# Fitting a minibinder to an archaeal SCP2 domain

A surface that mixes leucines and methionines with lysines poses a chemical problem: a binder must shelter nonpolar side chains from water without stranding the charges beside them. This largely helical site belongs to an archaeal SCP2 domain-containing protein, and the binder is an 81-residue helical minibinder. None of these designs has been made or assayed, so all structures and outcomes are computed predictions.

Target sequence: MVKYLSTEWAEQAKKKILTELDKAKDLKNMNASLLNVVQNVPPDNKTVYFYFKFVDGNLEELITGSDESIKQKNAEFTITGDYTTFVKISDGTTSSAMALLKGRVKLAGNKMKALTITKPIDTFNACIKKIETEY

Starting binder: DDLFARAERALERPSDEKLEELAVLLIEAMPTAPFEEKRRYVDLAVRLLRAIGDDSDEAEEWAEELARSFEEQERRRRRRR

Each trial makes substitutions in the current lead, initially the starting binder, and is compared with it.

## Trial 1

With Glu28Ala, Met30Arg, Leu49Val and Glu58Lys, the binder ranks far worse. No reliable binding arrangement emerges. In the current lead, Glu28 rests against target Thr116 and Lys119, Leu49 touches target Leu101, and Glu58 forms a salt bridge with target Lys106. Reversing that charge could turn attraction into repulsion, though any of the substitutions may contribute.

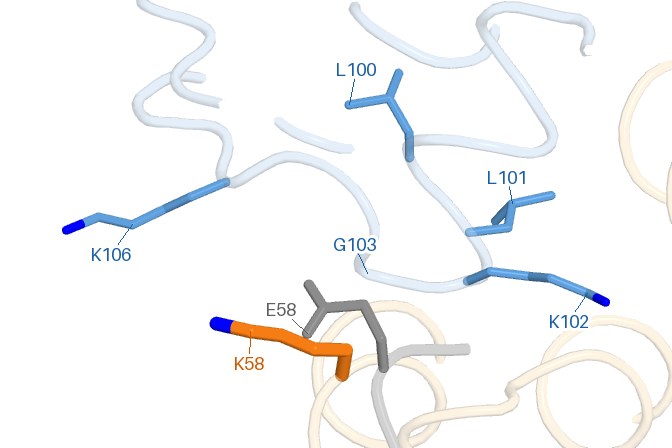
Glu58Lys near target Leu101, Lys102 and Lys106, with the old side chain gray, the new one orange and target residues blue. Each close-up shows one of several predicted models, with close polar atoms joined by dashes; the text counts only contacts that most of the models share.

## Trial 2

Leu49Phe and Glu61Asp together are predicted to bind much more weakly. On helix 3, Phe49 keeps leucine's contact with target Leu101 and adds Leu115, while neither acid at 61 engages the target steadily. However, the binder shifts: its Glu20 leaves target Ala97 and Leu101, and its Val24 leaves Thr118. The local gain may be paid for elsewhere.

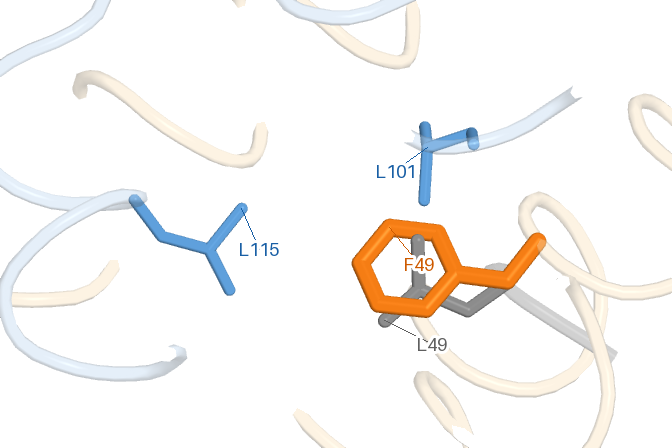
Leu49Phe with target Leu101 and Leu115.

## Trial 3

Combining Asp16Ser, Glu20Asp, Glu58Asp and Leu66Pro ranks far worse, with no trustworthy complex. Serine cannot reproduce Asp16's salt bridge to target Lys102, and the shorter acids may fall short of target Ser95 and Lys106. Proline, lacking a backbone amide hydrogen, may also distort helix 4 where Leu66 meets target Lys111, Met112 and Leu115.

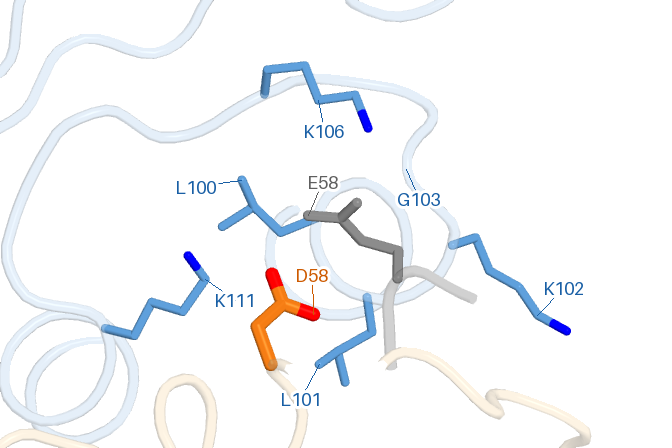
Glu58Asp laid onto the earlier design's pose, near target Leu101, Lys102 and Lys106.

## Trial 4

The pair Trp62Gln and Gln73Met ranks far below the current lead. The model cannot place this variant convincingly. Trp62 on helix 4 normally spreads across target Leu100, Leu101, Leu107, Lys111, Ala114 and Leu115, whereas Gln73 only grazes target Met112. Exchanging a broad aromatic ring for a smaller polar group is the likelier cause.

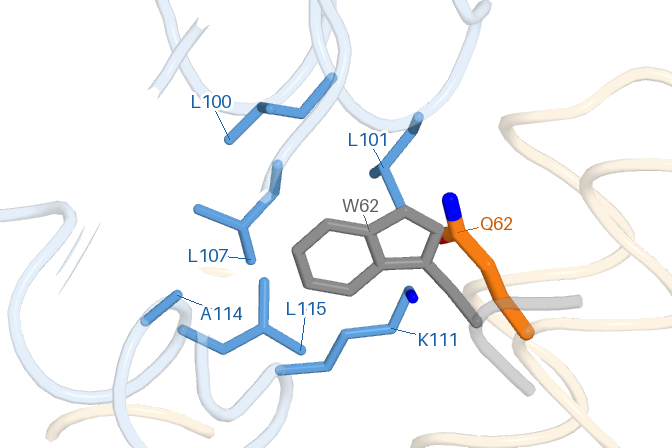
Trp62Gln laid onto the earlier design's pose, among target Leu100, Leu101, Lys111 and Leu115.

## Trial 5

Ile27Val, Met30Ile, Ile52Ser and Phe70Tyr give much weaker predicted binding. Val27 retains target Leu115 and adds Leu101, Ile30 reaches Leu115, and Tyr70 settles against Met112. Ser52, though, loses isoleucine's faint touch on target Leu101 and Lys102. The binder moves, and Glu20 replaces Asp16 as the partner of target Lys102 while leaving Ala97 and Leu101. The new contacts apparently do not compensate.

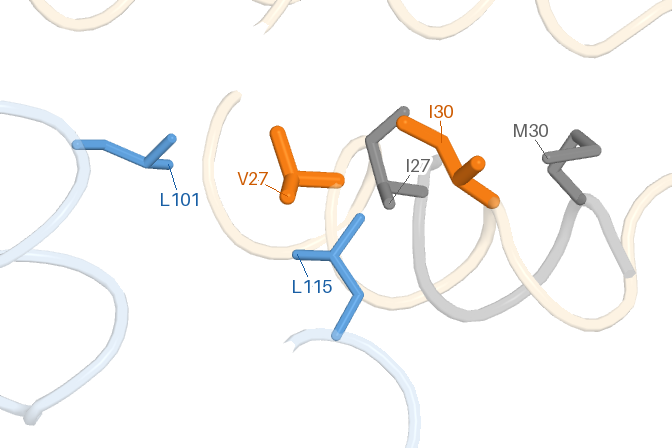
Ile27Val and Met30Ile with target Leu101 and Leu115, the old binder laid onto the new pose.

## Trial 6

With Glu28Met and Gly53Ile, the design ranks better. Met28 on helix 2 keeps the contact with target Thr116 but gives up Lys119. In the loop after helix 3, where glycine only skims target Lys102, Ile53 supplies a branched nonpolar side chain against Leu101.

The neighboring binder residue Ile52 now lies against target Leu101 and Lys102, with a backbone hydrogen bond to the latter, while binder Glu58 withdraws from both. Covering a leucine with hydrocarbon in place of an acid plausibly helps, although neither substitution is tried alone. Both pass into the current lead.

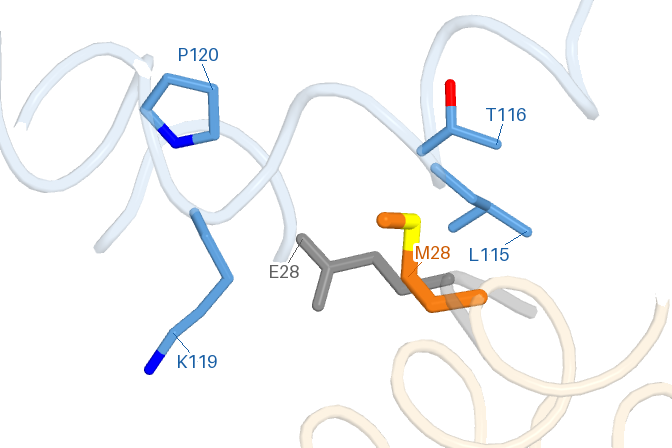
Glu28Met near target Leu115, Thr116 and Lys119.

## Trial 7

Predicted binding is much weaker with Glu61Tyr, Glu65Pro, Leu66Phe and Ser69Leu. Both glutamates form salt bridges with target Lys111 in the current lead, and both bridges vanish. Tyr61 gains a hydrogen bond to the backbone of target Leu107, but Leu69 loses serine's bond to target Asn110, and Phe66 no longer touches Lys111. Lost polar pairings and a proline within helix 4 could each be costly.

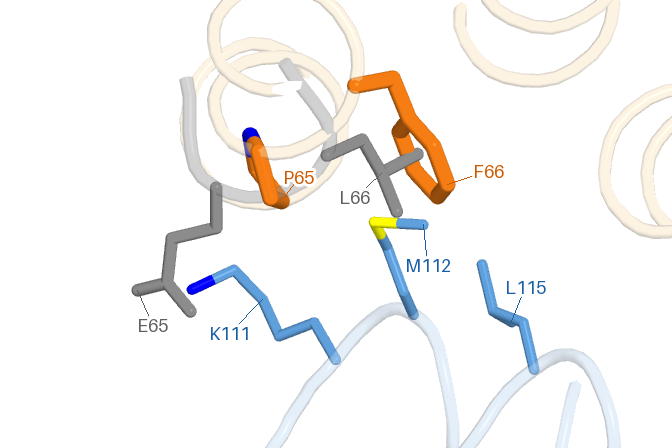
Leu66Phe and Glu65Pro with target Lys111, Met112 and Leu115.

## Trial 8

Ile53Trp with Leu66Gln ranks far worse, and the binder's position becomes uncertain. Tryptophan may be too bulky for the place Ile53 occupies against target Leu101. Glutamine, meanwhile, brings a polar amide to where Leu66 covers target Met112 and Leu115. Either mismatch could account for the result.

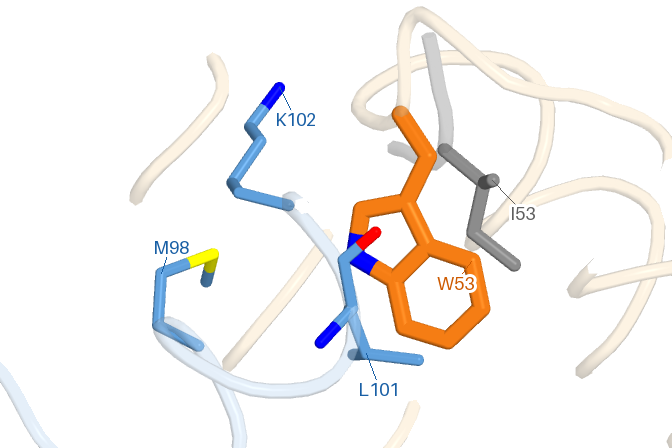
Ile53Trp laid onto the earlier design's pose, near target Met98, Leu101 and Lys102.

## Trial 9

A variant carrying Glu17Leu, Ile52Leu, Glu65Asn and Phe70Ala is predicted to bind far more weakly. It finds no dependable docking position. Glu17 and Phe70 hardly engage the target, but Ile52 fits against target Leu101 and Lys102, and leucine's different branching may spoil that fit. Asn65 also removes a charge that pairs with target Lys111.

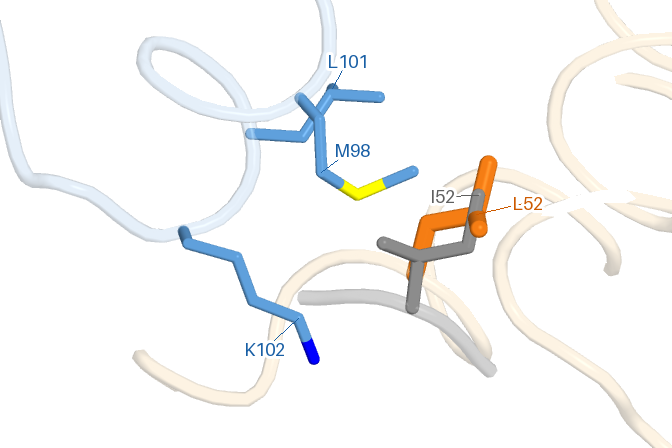
Ile52Leu laid onto the earlier design's pose, near target Met98, Leu101 and Lys102.

## Trial 10

Ile27Val, Glu61Gln, Leu66Phe and Ser69Lys rank worse than the current lead. The shorter Val27 only brushes target Met112 and Leu115, which isoleucine contacts firmly. Phe66 keeps leucine's partners, and Lys69 touches target Asn110 without serine's hydrogen bond. Target Lys111 loses its salt bridges to binder positions 61 and 65, although Glu65 now bonds to its backbone. Looser packing and lost charge pairing may both matter.

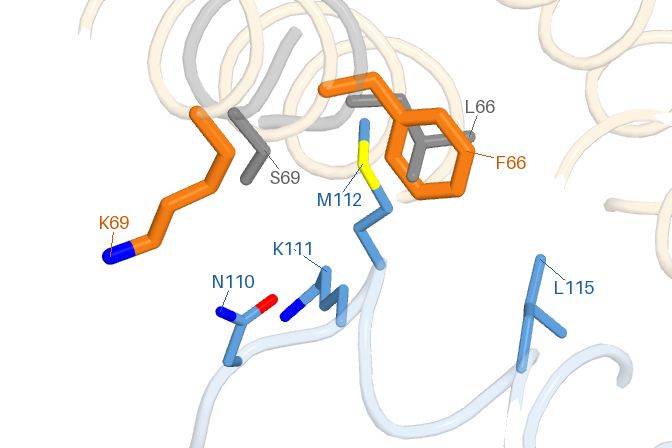
Leu66Phe and Ser69Lys with target Asn110, Lys111, Met112 and Leu115.

## Trial 11

Pro31Tyr, Leu49Phe, Glu65Ser and Leu66Ala are predicted to bind more tightly. Where proline makes no steady contact, Tyr31 lies against target Met112 and Thr116. Phe49 extends from target Leu101 to Met112 and Leu115, and binder Trp62 also gains Met112. Aromatic rings thus gather around a flexible, nonpolar methionine.

Helix 4 gives something up: Ser65 touches target Lys111 without a salt bridge, and Ala66 retains only Met112. Since Leu49Phe also appears in the much poorer trial 2, its value seems to depend on context, perhaps on room freed by Ala66. All four substitutions are carried into the current lead.

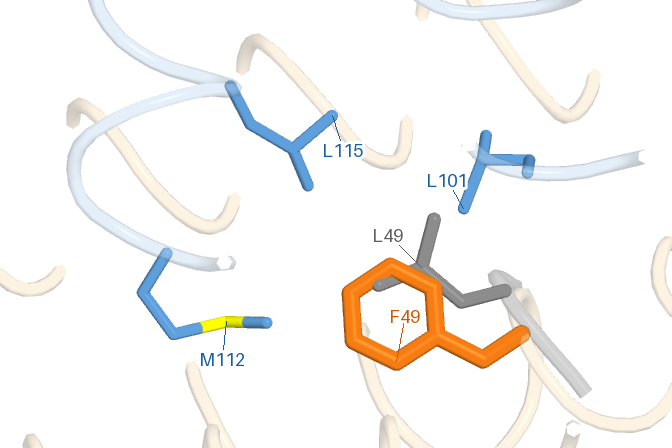
Leu49Phe with target Leu101, Met112 and Leu115.

## Trial 12

The combination of Glu20Arg, Tyr31Asn, Ile52Val and Ser65Ala ranks far worse. Arg20 loses glutamate's hydrogen bond to target Ser95 and sits against the like-charged Lys102. Asn31 trades tyrosine's packing for a hydrogen bond to the backbone of target Leu115, and Val52 scarcely reaches Leu101. Ala65 adds target Met112, but the binder shifts and its Asp16 loses Lys102. Several anchors appear to loosen together.

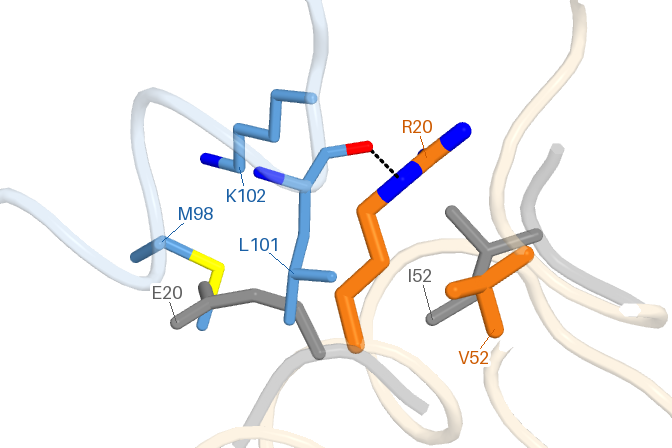
Glu20Arg and Ile52Val with target Met98, Leu101 and Lys102, the old binder laid onto the new pose.

## Trial 13

Asp16Ser, Tyr31Lys, Phe49Ile and Ile52Lys yield far weaker predicted binding, and no credible arrangement of the chains. The substitutions remove the acid paired with target Lys102 and strip aromatic rings from around Met112. Lys52 would also put a positive charge beside target Leu101 and Lys102. These likely penalties cannot be separated.

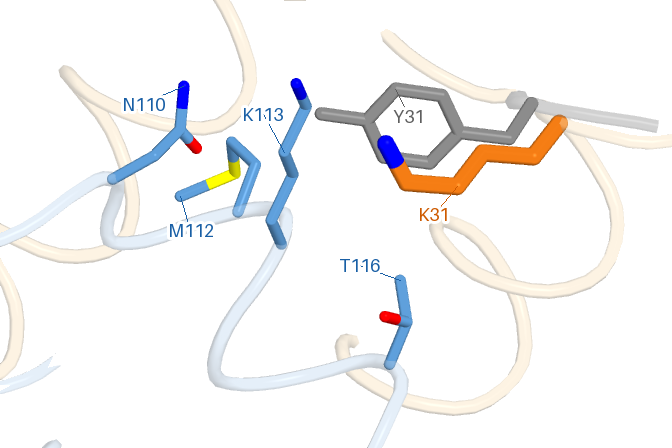
Tyr31Lys laid onto the earlier design's pose, near target Met112, Lys113 and Thr116.

## Trial 14

Val24Ile and Ala29Gly leave the ranking about the same. Valine only grazes target Ala97, Leu115 and Thr118, whereas the longer Ile24 rests on Ala97. Binder Glu20 loses target Leu101, however, which may offset the gain. Position 29 has no steady contact either way. The current lead is unchanged.

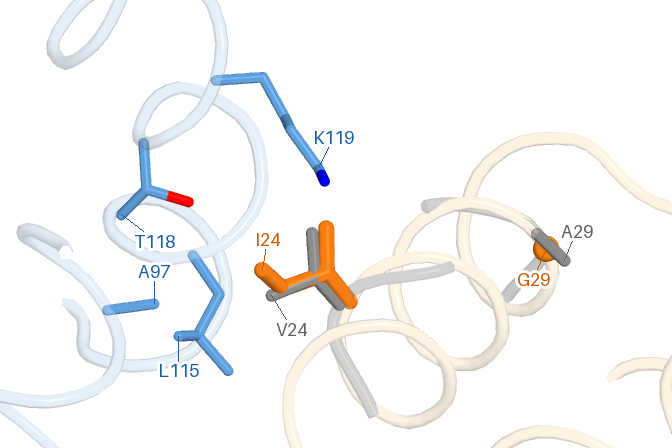
Val24Ile and Ala29Gly, with target Ala97, Leu115, Thr118 and Lys119.

## Trial 15

Paired with Gln73Lys, Val24Ile ranks worse. Ile24 again gains target Ala97 as binder Glu20 loses Leu101, and this time binder Ser69 also leaves target Met112. Comparison with trial 14 casts suspicion on Lys73, but neither it nor the original glutamine touches the target steadily, so the contacts offer no direct explanation.

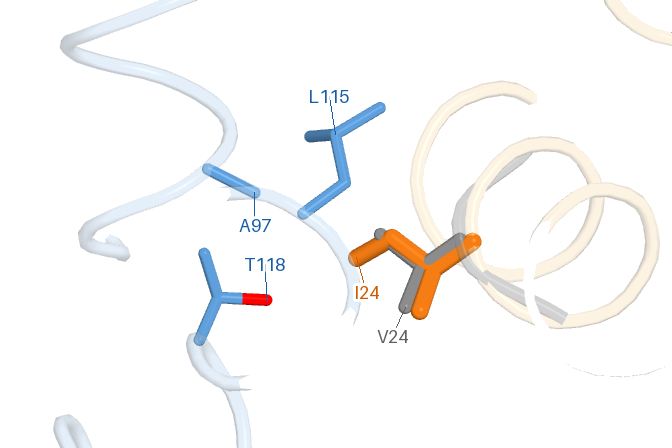
Val24Ile with target Ala97, Leu115 and Thr118.

## Trial 16

With Trp62Leu and Ser65Tyr, the binder is predicted to bind far more weakly. No well-defined complex results. Leucine is nonpolar but probably too small to replace Trp62 across target Leu100, Leu101, Lys111, Met112 and Leu115. Tyr65 may also crowd target Lys111, which the small serine already touches.

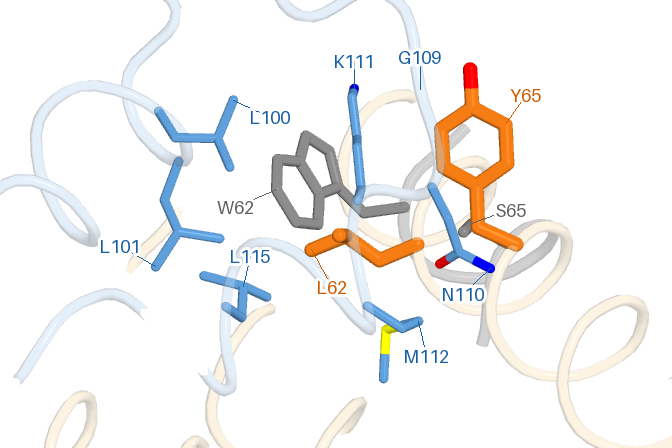
Trp62Leu and Ser65Tyr with target Leu100, Leu101, Lys111, Met112 and Leu115.

## The resulting design

The best design comes from trial 11 and carries Glu28Met, Pro31Tyr, Leu49Phe, Gly53Ile, Glu65Ser and Leu66Ala. It ranks far better than the starting binder, and its interface is predicted with confidence.

Final binder: DDLFARAERALERPSDEKLEELAVLLIMAMYTAPFEEKRRYVDLAVRLFRAIIDDSDEAEEWAESAARSFEEQERRRRRRR

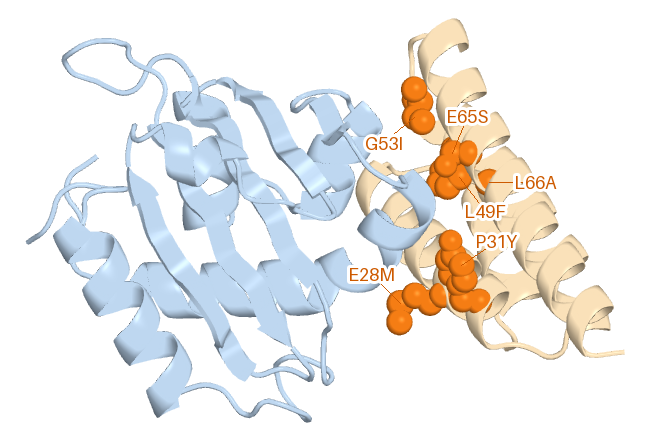
The whole final complex, with the target pale blue, the binder pale orange and side chains that differ from the start as orange spheres.

## What this target wants

The predictions favor close nonpolar coverage of target Leu101, Met112 and Leu115. Binder Trp62 and Phe49 span this patch, Ile52 and Ile53 cover its Leu101 side, and Ile27, Met28 and Tyr31 cover the region around target Met112 and Thr116. Small residues at binder positions 65 and 66 suit this aromatic arrangement. At the edge, the predictions favor acids: binder Asp16 for target Lys102, and binder Glu20 for target Ser95.

Because the substitutions come in groups, these preferences are inferences. They argue against replacing Trp62 with something smaller, changing Ile52, shortening Ile27, putting proline in helix 4, or adding positive charge near the target's lysines. New contacts are most promising when they leave the existing anchors in place.